Stepwise editing of a minibinder against a Microviridae nonstructural protein

The target was a nonstructural protein from unclassified Microviridae, or possibly one domain of it.

Target sequence: MNLYSIQDIKTGFLHPWLSDNDNSATRAFDSMLGSDQMMSKYPNDFRLFRIGEFNPVNAAIIPCVPTVHIVDAASILRGNDNG

Starting binder sequence: SPYDVEITFEREEKLNENTTLYSYALRSKSGISGYASIQKYYDPKDDEIKYAANGHINNKKGIVLLGPEKAKTFDEALEIIRKQFAEEAEKLSQ

This is the structural model for those sequences.
Amino acid sequence: MNLYSIQDIKTGFLHPWLSDNDNSATRAFDSMLGSDQMMSKYPNDFRLFRIGEFNPVNAAIIPCVPTVHIVDAASILRGNDNG
Amino acid sequence: SPYDVEITFEREEKLNENTTLYSYALRSKSGISGYASIQKYYDPKDDEIKYAANGHINNKKGIVLLGPEKAKTFDEALEIIRKQFAEEAEKLSQ
């Protein structure tokens, strides 16, 4: 499984979570934007990153070096005009 | 490039000492809009600069990711973005 975190450029990375892949994490992030007033009000401050891998068999954590940028909150909100 | 994609540079942001993010707005000739980024980073294991191309398109069905895909040069990363975006935009316009 992969570890994901949202960067708040003002405060740092938020608490990470696990998702199966980048598509699932992106869907989760999009859902959070719809329900979180801070992220929807200040979308230029928030970015989604893949930060590592988690092995559920032995609890090993392997960091992504570098962390991998996936999408920006602002880009998700702007892109809704594709009909 | 054989891919007819309008690419507009939006931003260069240094994420940390070893990583810079370049952000672009994309538009196809069919009118589809998208966004992309190129992550330029130093890889200490190989002692070289590498690139990762990413992007996405939003539509009513959801967000379609374009990447991630590694590249050896900045120009290769741009061409990856053009190709992936053009192919997906064509699907969405049909």

All structures and outcomes described here were computed, and no affinity was measured.

1. With Ile32→Val, the binder was predicted to hold the target about as firmly as before. Ile32, in the binder's third strand, had rested against target Asn82, which the shorter valine only grazed. That contact apparently mattered little, and the starting design was retained.

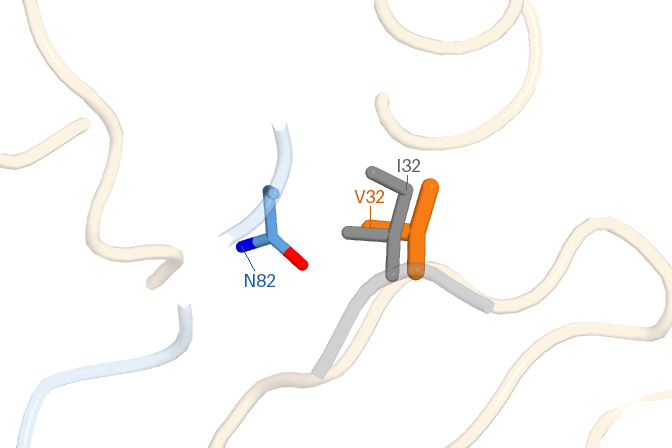
Ile32→Val beside target Asn82, with the old side chain in gray, the new one in orange and target residues in blue. Here and below, any dashes link polar atoms that lie close in one sampled model; some don't hold up in repeat predictions, and the text doesn't count them.

2. If the binder took on Tyr35→Phe + His56→Leu + Ile63→Ser, its engagement with the target was expected to be severely impaired. In strands 3 to 5, Tyr35 had lain against target Ser75 and Arg78, His56 against target Val71 and Ser75, and Ile63 against target Thr26, Asp30 and Ile76. The variant could not be placed reliably on the target, so its contacts were unknown and no single edit could be blamed. It was discarded.

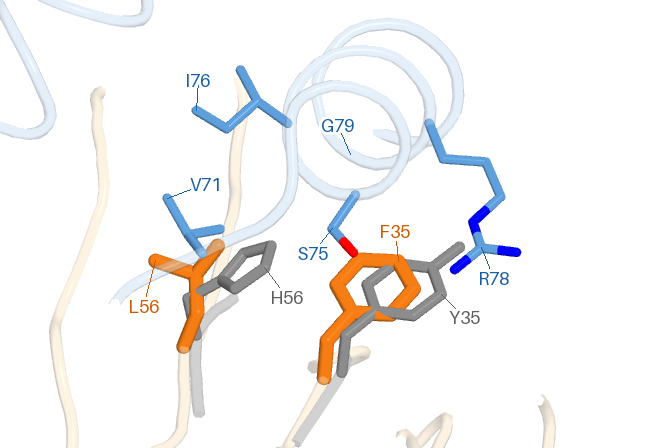
Tyr35→Phe + His56→Leu, with target Val71, Ser75, Ile76, Arg78 and Gly79.

3. Ser37→Asn + Lys60→Tyr likely left complex formation unaffected. In strand 3, Ser37's hydrogen bond to target His69 gave way to simple contact, while binder Asn54 gained a bond to that histidine, perhaps compensating. Loop residue Lys60 had bonded to the backbone of target Gly83, which tyrosine scarcely reached. Neither edit was kept.

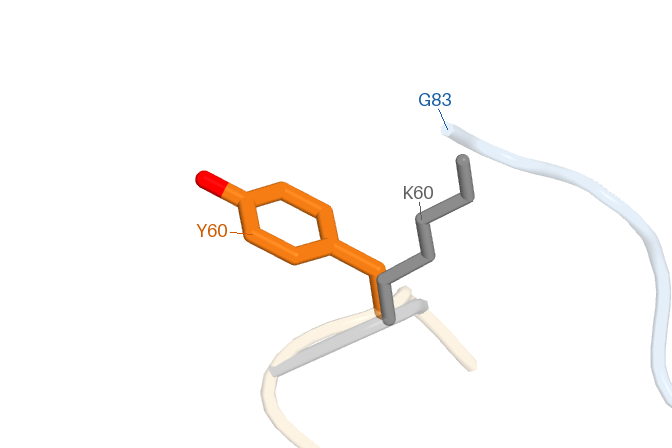
Lys60→Tyr beside target Gly83.

4. When Tyr41→Phe was introduced, the modelled complex was essentially no different in strength. Either ring at this strand 3 position lay against target Pro66, suggesting that the hydroxyl was dispensable. Tyrosine stayed.

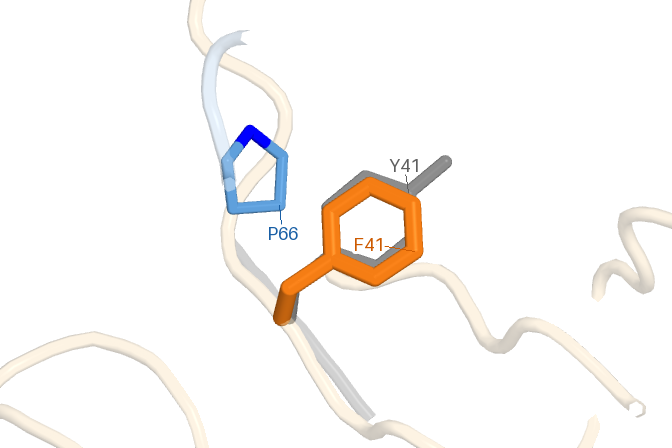
Tyr41→Phe beside target Pro66.

5. According to the prediction, Ser37→Leu made the binder worse at holding the target. Leucine touched target His69 but could not hydrogen-bond to it. Binder Leu21 also lost contact with that histidine, and binder Tyr35 with target Ser75. A bulky nonpolar group seemed ill suited to this site, and the edit was dropped.

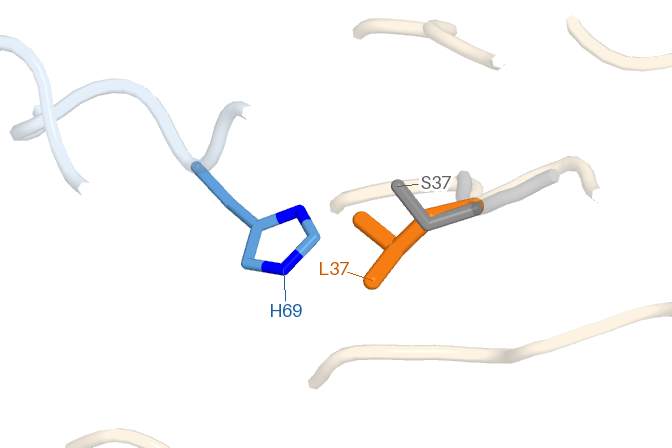
Ser37→Leu beside target His69.

6. Applied to this binder, Asn58→Ile was predicted to be beneficial for binding. Asn58, in strand 4, had bonded to the backbone of target Ile76 and touched Gly79 and Asn80. Isoleucine instead settled against the target's helical Ser75 and Ile76 and kept the backbone hydrogen bond to its Asn82. Binder His56 gained a bond to target Ser75, although binder Glu10 lost its salt bridge to target Arg78. Nonpolar packing on the helix plausibly outweighed the polar losses, and this became the best design so far.

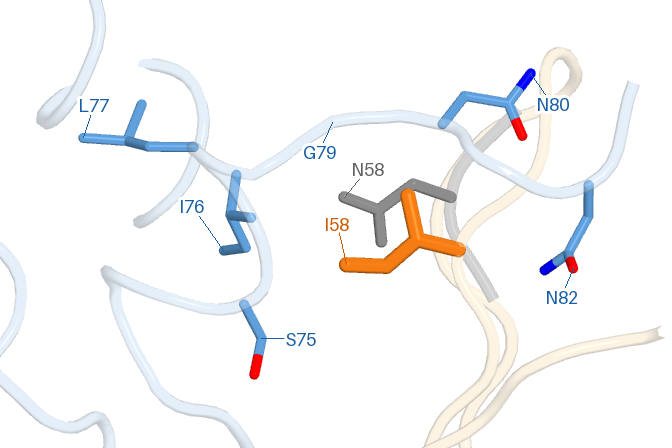
Asn58→Ile, with target Ser75, Ile76, Gly79, Asn80 and Asn82.

7. With Arg11→Lys, the binder's predicted hold on the target was about the same. Arg11, in strand 1, had originally paired with target Asp72 but by now sat near the like-charged target Arg47. Lysine made no lasting contact, so little seemed to depend on this position. Arginine remained.

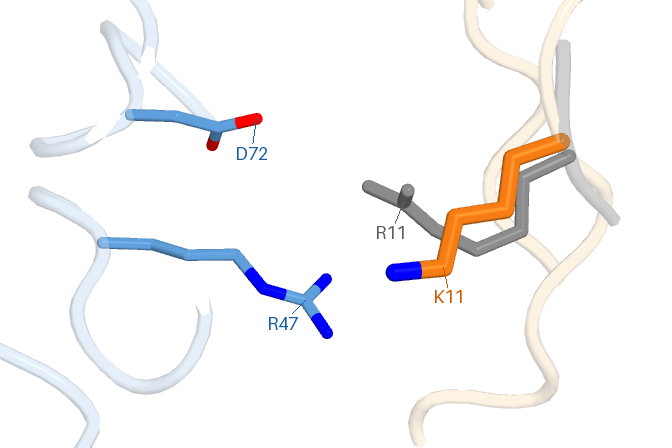
Arg11→Lys, with target Arg47 and Asp72.

8. If Ile57→Val + Ile58→Leu + Ile63→Val were adopted, engagement was expected to be impaired. Position 57, in strand 4, lost only a marginal contact with target Asn82. Leu58 touched target Ser75 and Gly79, giving up Ile76 and the backbone bond to Asn82, while Val63 merely brushed target Thr26, Val71 and Ile76. A looser fit around target Ile76 may have been responsible, but the edits could not be separated. All were set aside.

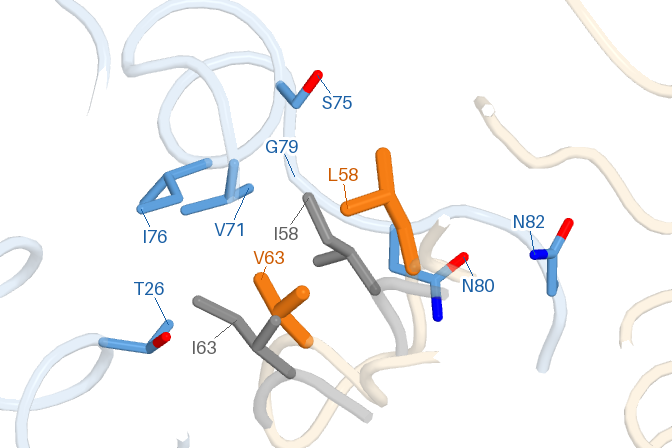
Ile58→Leu + Ile63→Val, with target Thr26, Val71, Ser75, Ile76, Gly79 and Asn82.

9. Tyr35→Arg + Ile63→Val likely favored complex formation. Tyr35 had touched target Ser75 and hydrogen-bonded to target Arg78, whereas arginine formed a salt bridge with target Asp72. Val63 retained only target Thr26 among isoleucine's partners. Elsewhere, binder Leu21 moved from target His69 to Phe49, and binder Glu13 gained a bond to target Gln7. The new charge pair was an attractive explanation, though neither edit was tested alone. Both were carried forward.

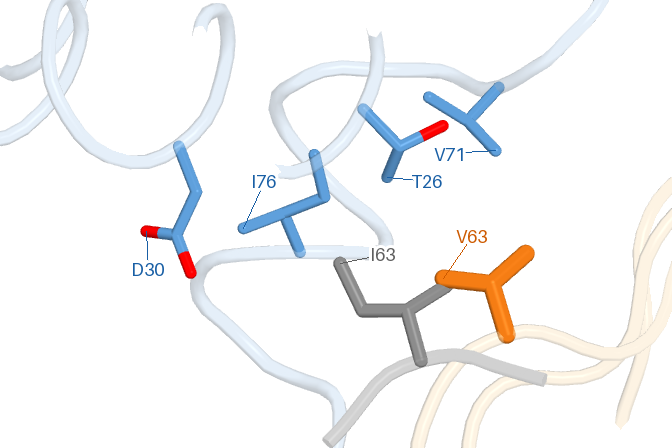
Ile63→Val, with target Thr26, Asp30, Val71 and Ile76.

10. When Asn54→Thr was introduced, the complex was predicted to be weaker. Asn54, in strand 4, had rested on target His69, and threonine bonded to that residue's backbone instead. Meanwhile binder Ser37 lost its packing against the histidine, and binder Leu21 its contact with target Phe49. The new bond apparently did not repay these losses, and asparagine was retained.

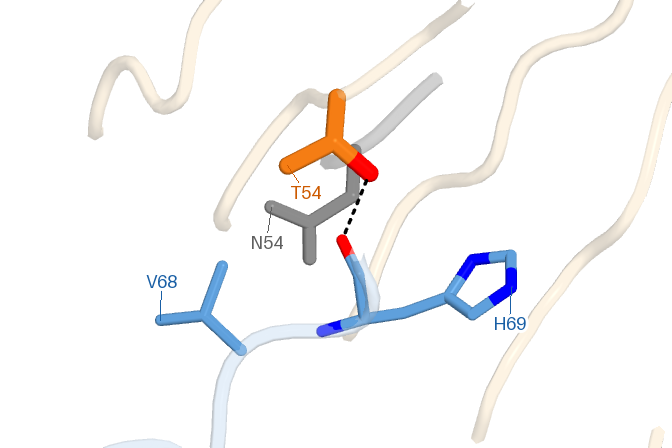
Asn54→Thr, with target Val68 and His69.

11. According to the prediction, Tyr41→Phe left the best design so far no better or worse at holding the target. Both rings covered target Val65 and Pro66, again implying that the ring mattered more than its hydroxyl. The edit was not adopted.

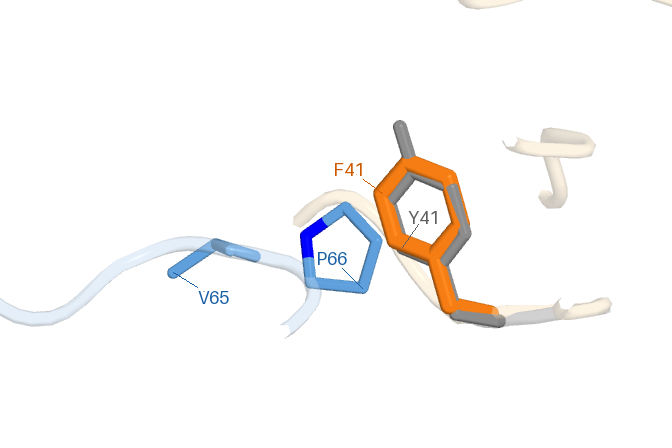
Tyr41→Phe, with target Val65 and Pro66.

12. Leu21→Met was predicted to be beneficial for binding. From strand 2, leucine had reached only target Phe49, while methionine spanned target Arg47, Phe49 and His69. Its longer, flexible side chain probably fitted this broad patch better, despite the loss of a hydrogen bond between binder Ser23 and target Arg47. The variant became the best design so far.

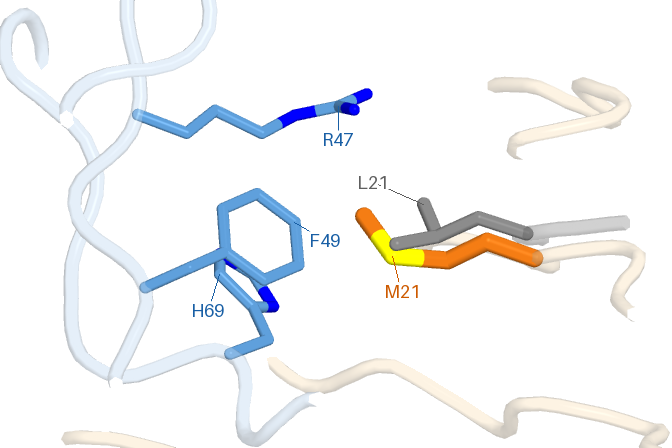
Leu21→Met, with target Arg47, Phe49 and His69.

13. With Ser37→Val, the modelled binder held the target far less firmly. Valine still touched target His69 but lacked serine's hydrogen bond, and binder Met21 lost contact with target Arg47. Since leucine had also fared poorly here, whereas asparagine had been tolerated alongside another edit, the site appeared to prefer a polar side chain. Serine stayed.

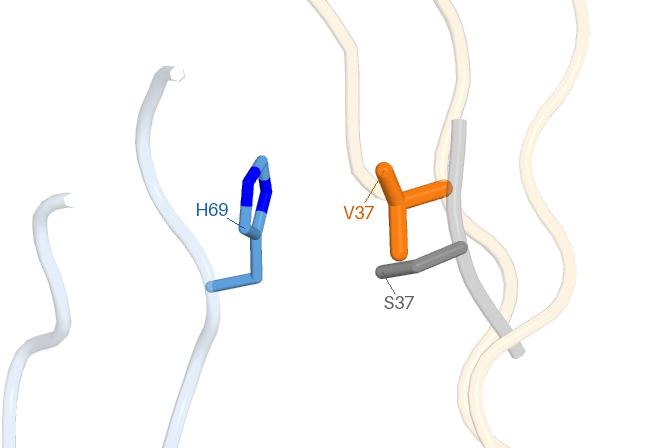
Ser37→Val beside target His69.

14. If the binder took on Glu13→Val + Tyr41→Arg, its engagement was expected to be greatly impaired. Glu13, in strand 1, had formed a salt bridge with target Arg47 and a hydrogen bond with target Gln7, but valine only touched target Ile9. Arg41 kept target Val65 yet lost Pro66, as did binder Gln39 and Ala52 lose that proline. Removing either the charge pair or the aromatic cover could have been costly, and both edits were rejected.

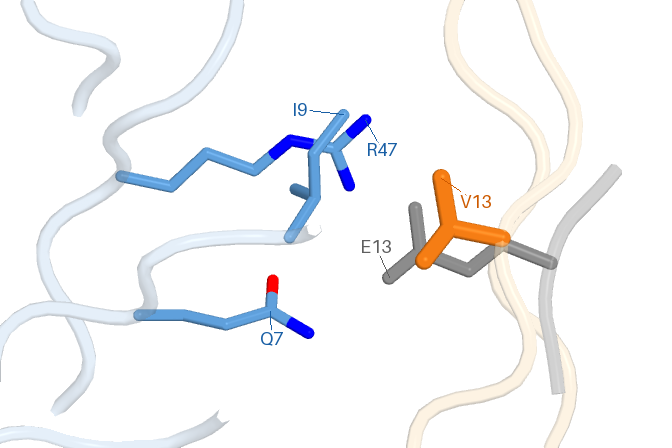
Glu13→Val, with target Gln7, Ile9 and Arg47.

15. Tyr41→Phe, now on the design carrying Met21, likely left complex formation unaffected. The ring still lay on target Val65 and Pro66, and added backbone bonds from binder Ser33 and Ile58 to target Asn82 brought no evident benefit. The best design so far was unchanged.

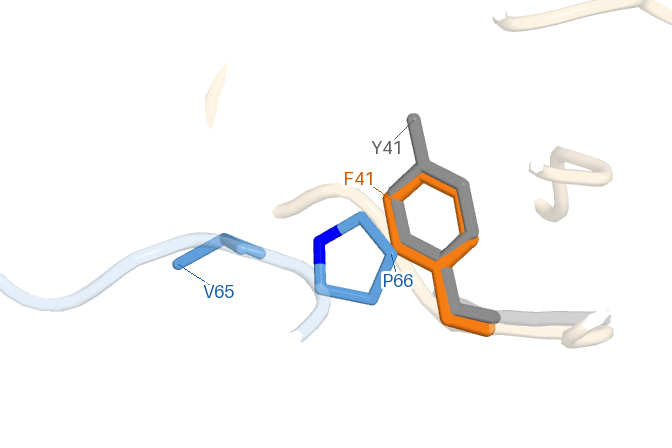
Tyr41→Phe, with target Val65 and Pro66.

16. When Ala52→Leu + Asn59→Gly was introduced, the predicted complex was about as tight as before. In strand 4, leucine extended alanine's contact with target Pro66 to Val68, while loop position 59 skimmed target Gly79 either way. Lost hydrogen bonds, including that from binder Glu13 to target Gln7, may have offset the extra packing. The pair was not kept.

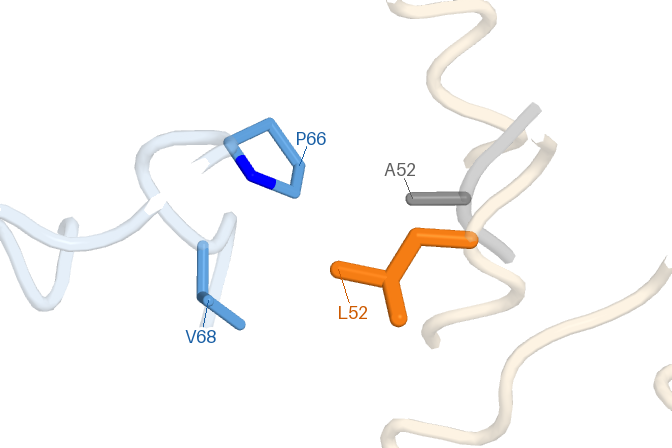
Ala52→Leu, with target Pro66 and Val68.

17. According to the prediction, Tyr41→Phe + Ala52→Leu + Gly67→Glu made the binder better at holding the target. Phe41 preserved the contacts with target Val65 and Pro66, and Leu52 again added target Val68. Loop position 67 had no steady partner before or after. Phe41 alone and Leu52 with Gly59 had both been neutral, so the gain may have come from their combination or indirectly from Glu67; the contacts did not settle this. All three edits were carried forward.

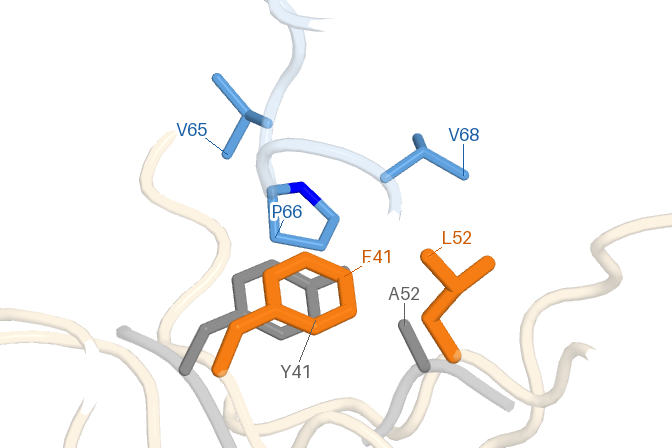
Tyr41→Phe + Ala52→Leu, with target Val65, Pro66 and Val68.

18. Applied to this binder, Lys60→Gly was predicted to be neutral for binding. Lysine had only grazed target Gly79, Asn82 and Gly83, and glycine formed a main-chain hydrogen bond with the last of these. As in step 3, this loop seemed tolerant of change. Lysine was retained.

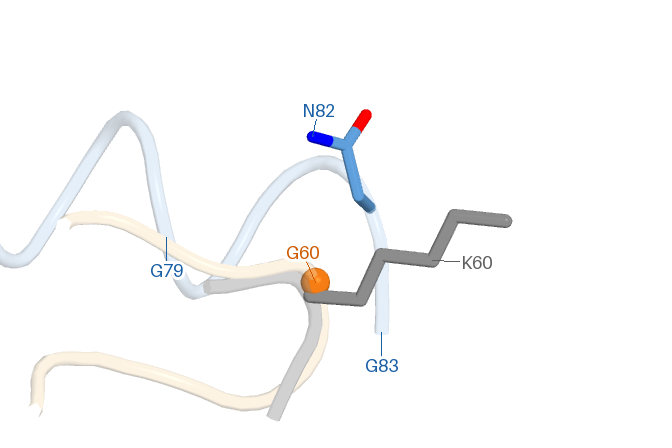
Lys60→Gly, with target Gly79, Asn82 and Gly83.

The best design overall was that of step 17, carrying Leu21→Met + Tyr35→Arg + Tyr41→Phe + Ala52→Leu + Asn58→Ile + Ile63→Val + Gly67→Glu. Its interface was modelled with confidence, and it was predicted to bind far better than the starting design.

Final binder sequence: SPYDVEITFEREEKLNENTTMYSYALRSKSGISGRASIQKFYDPKDDEIKYLANGHIINKKGVVLLEPEKAKTFDEALEIIRKQFAEEAEKLSQ

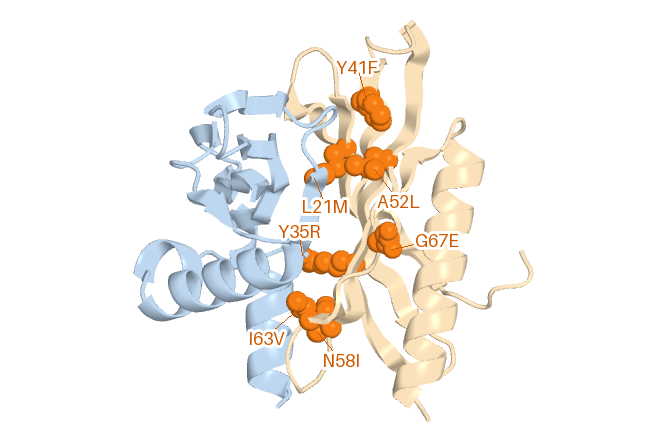
The whole final complex, with the target in pale blue, the binder in pale orange and side chains that differ from the start as orange spheres.

Taken together, the predictions favored a binder sheet that combined nonpolar packing with a few well-placed polar groups. Around target His69, they favored a flexible methionine at binder position 21, which also covered target Arg47 and Phe49, and a small polar serine at 37. Binder Gln39 and Asn54 bonded to the target backbone alongside. Against the target helix bearing Ser75 and Ile76, isoleucine was preferred to asparagine at 58, accompanied by His56 and Val63, with binder Leu65 resting on nearby target Ile70 and Val71.

The best design also placed an aromatic ring at 41 and leucine at 52 over target Val65, Pro66 and Val68, and matched charges through binder Glu13 with target Arg47 and binder Arg35 with target Asp72. Support for these choices came from combined edits and was less direct. The predictions argued against leucine or valine at 37, threonine at 54, and giving up the acid at 13 together with the ring at 41. The combined edits at 35, 56 and 63 in step 2, and at 57, 58 and 63 in step 8, were also disfavored, whereas the changes tried at binder positions 11, 32 and 60 made little predicted difference.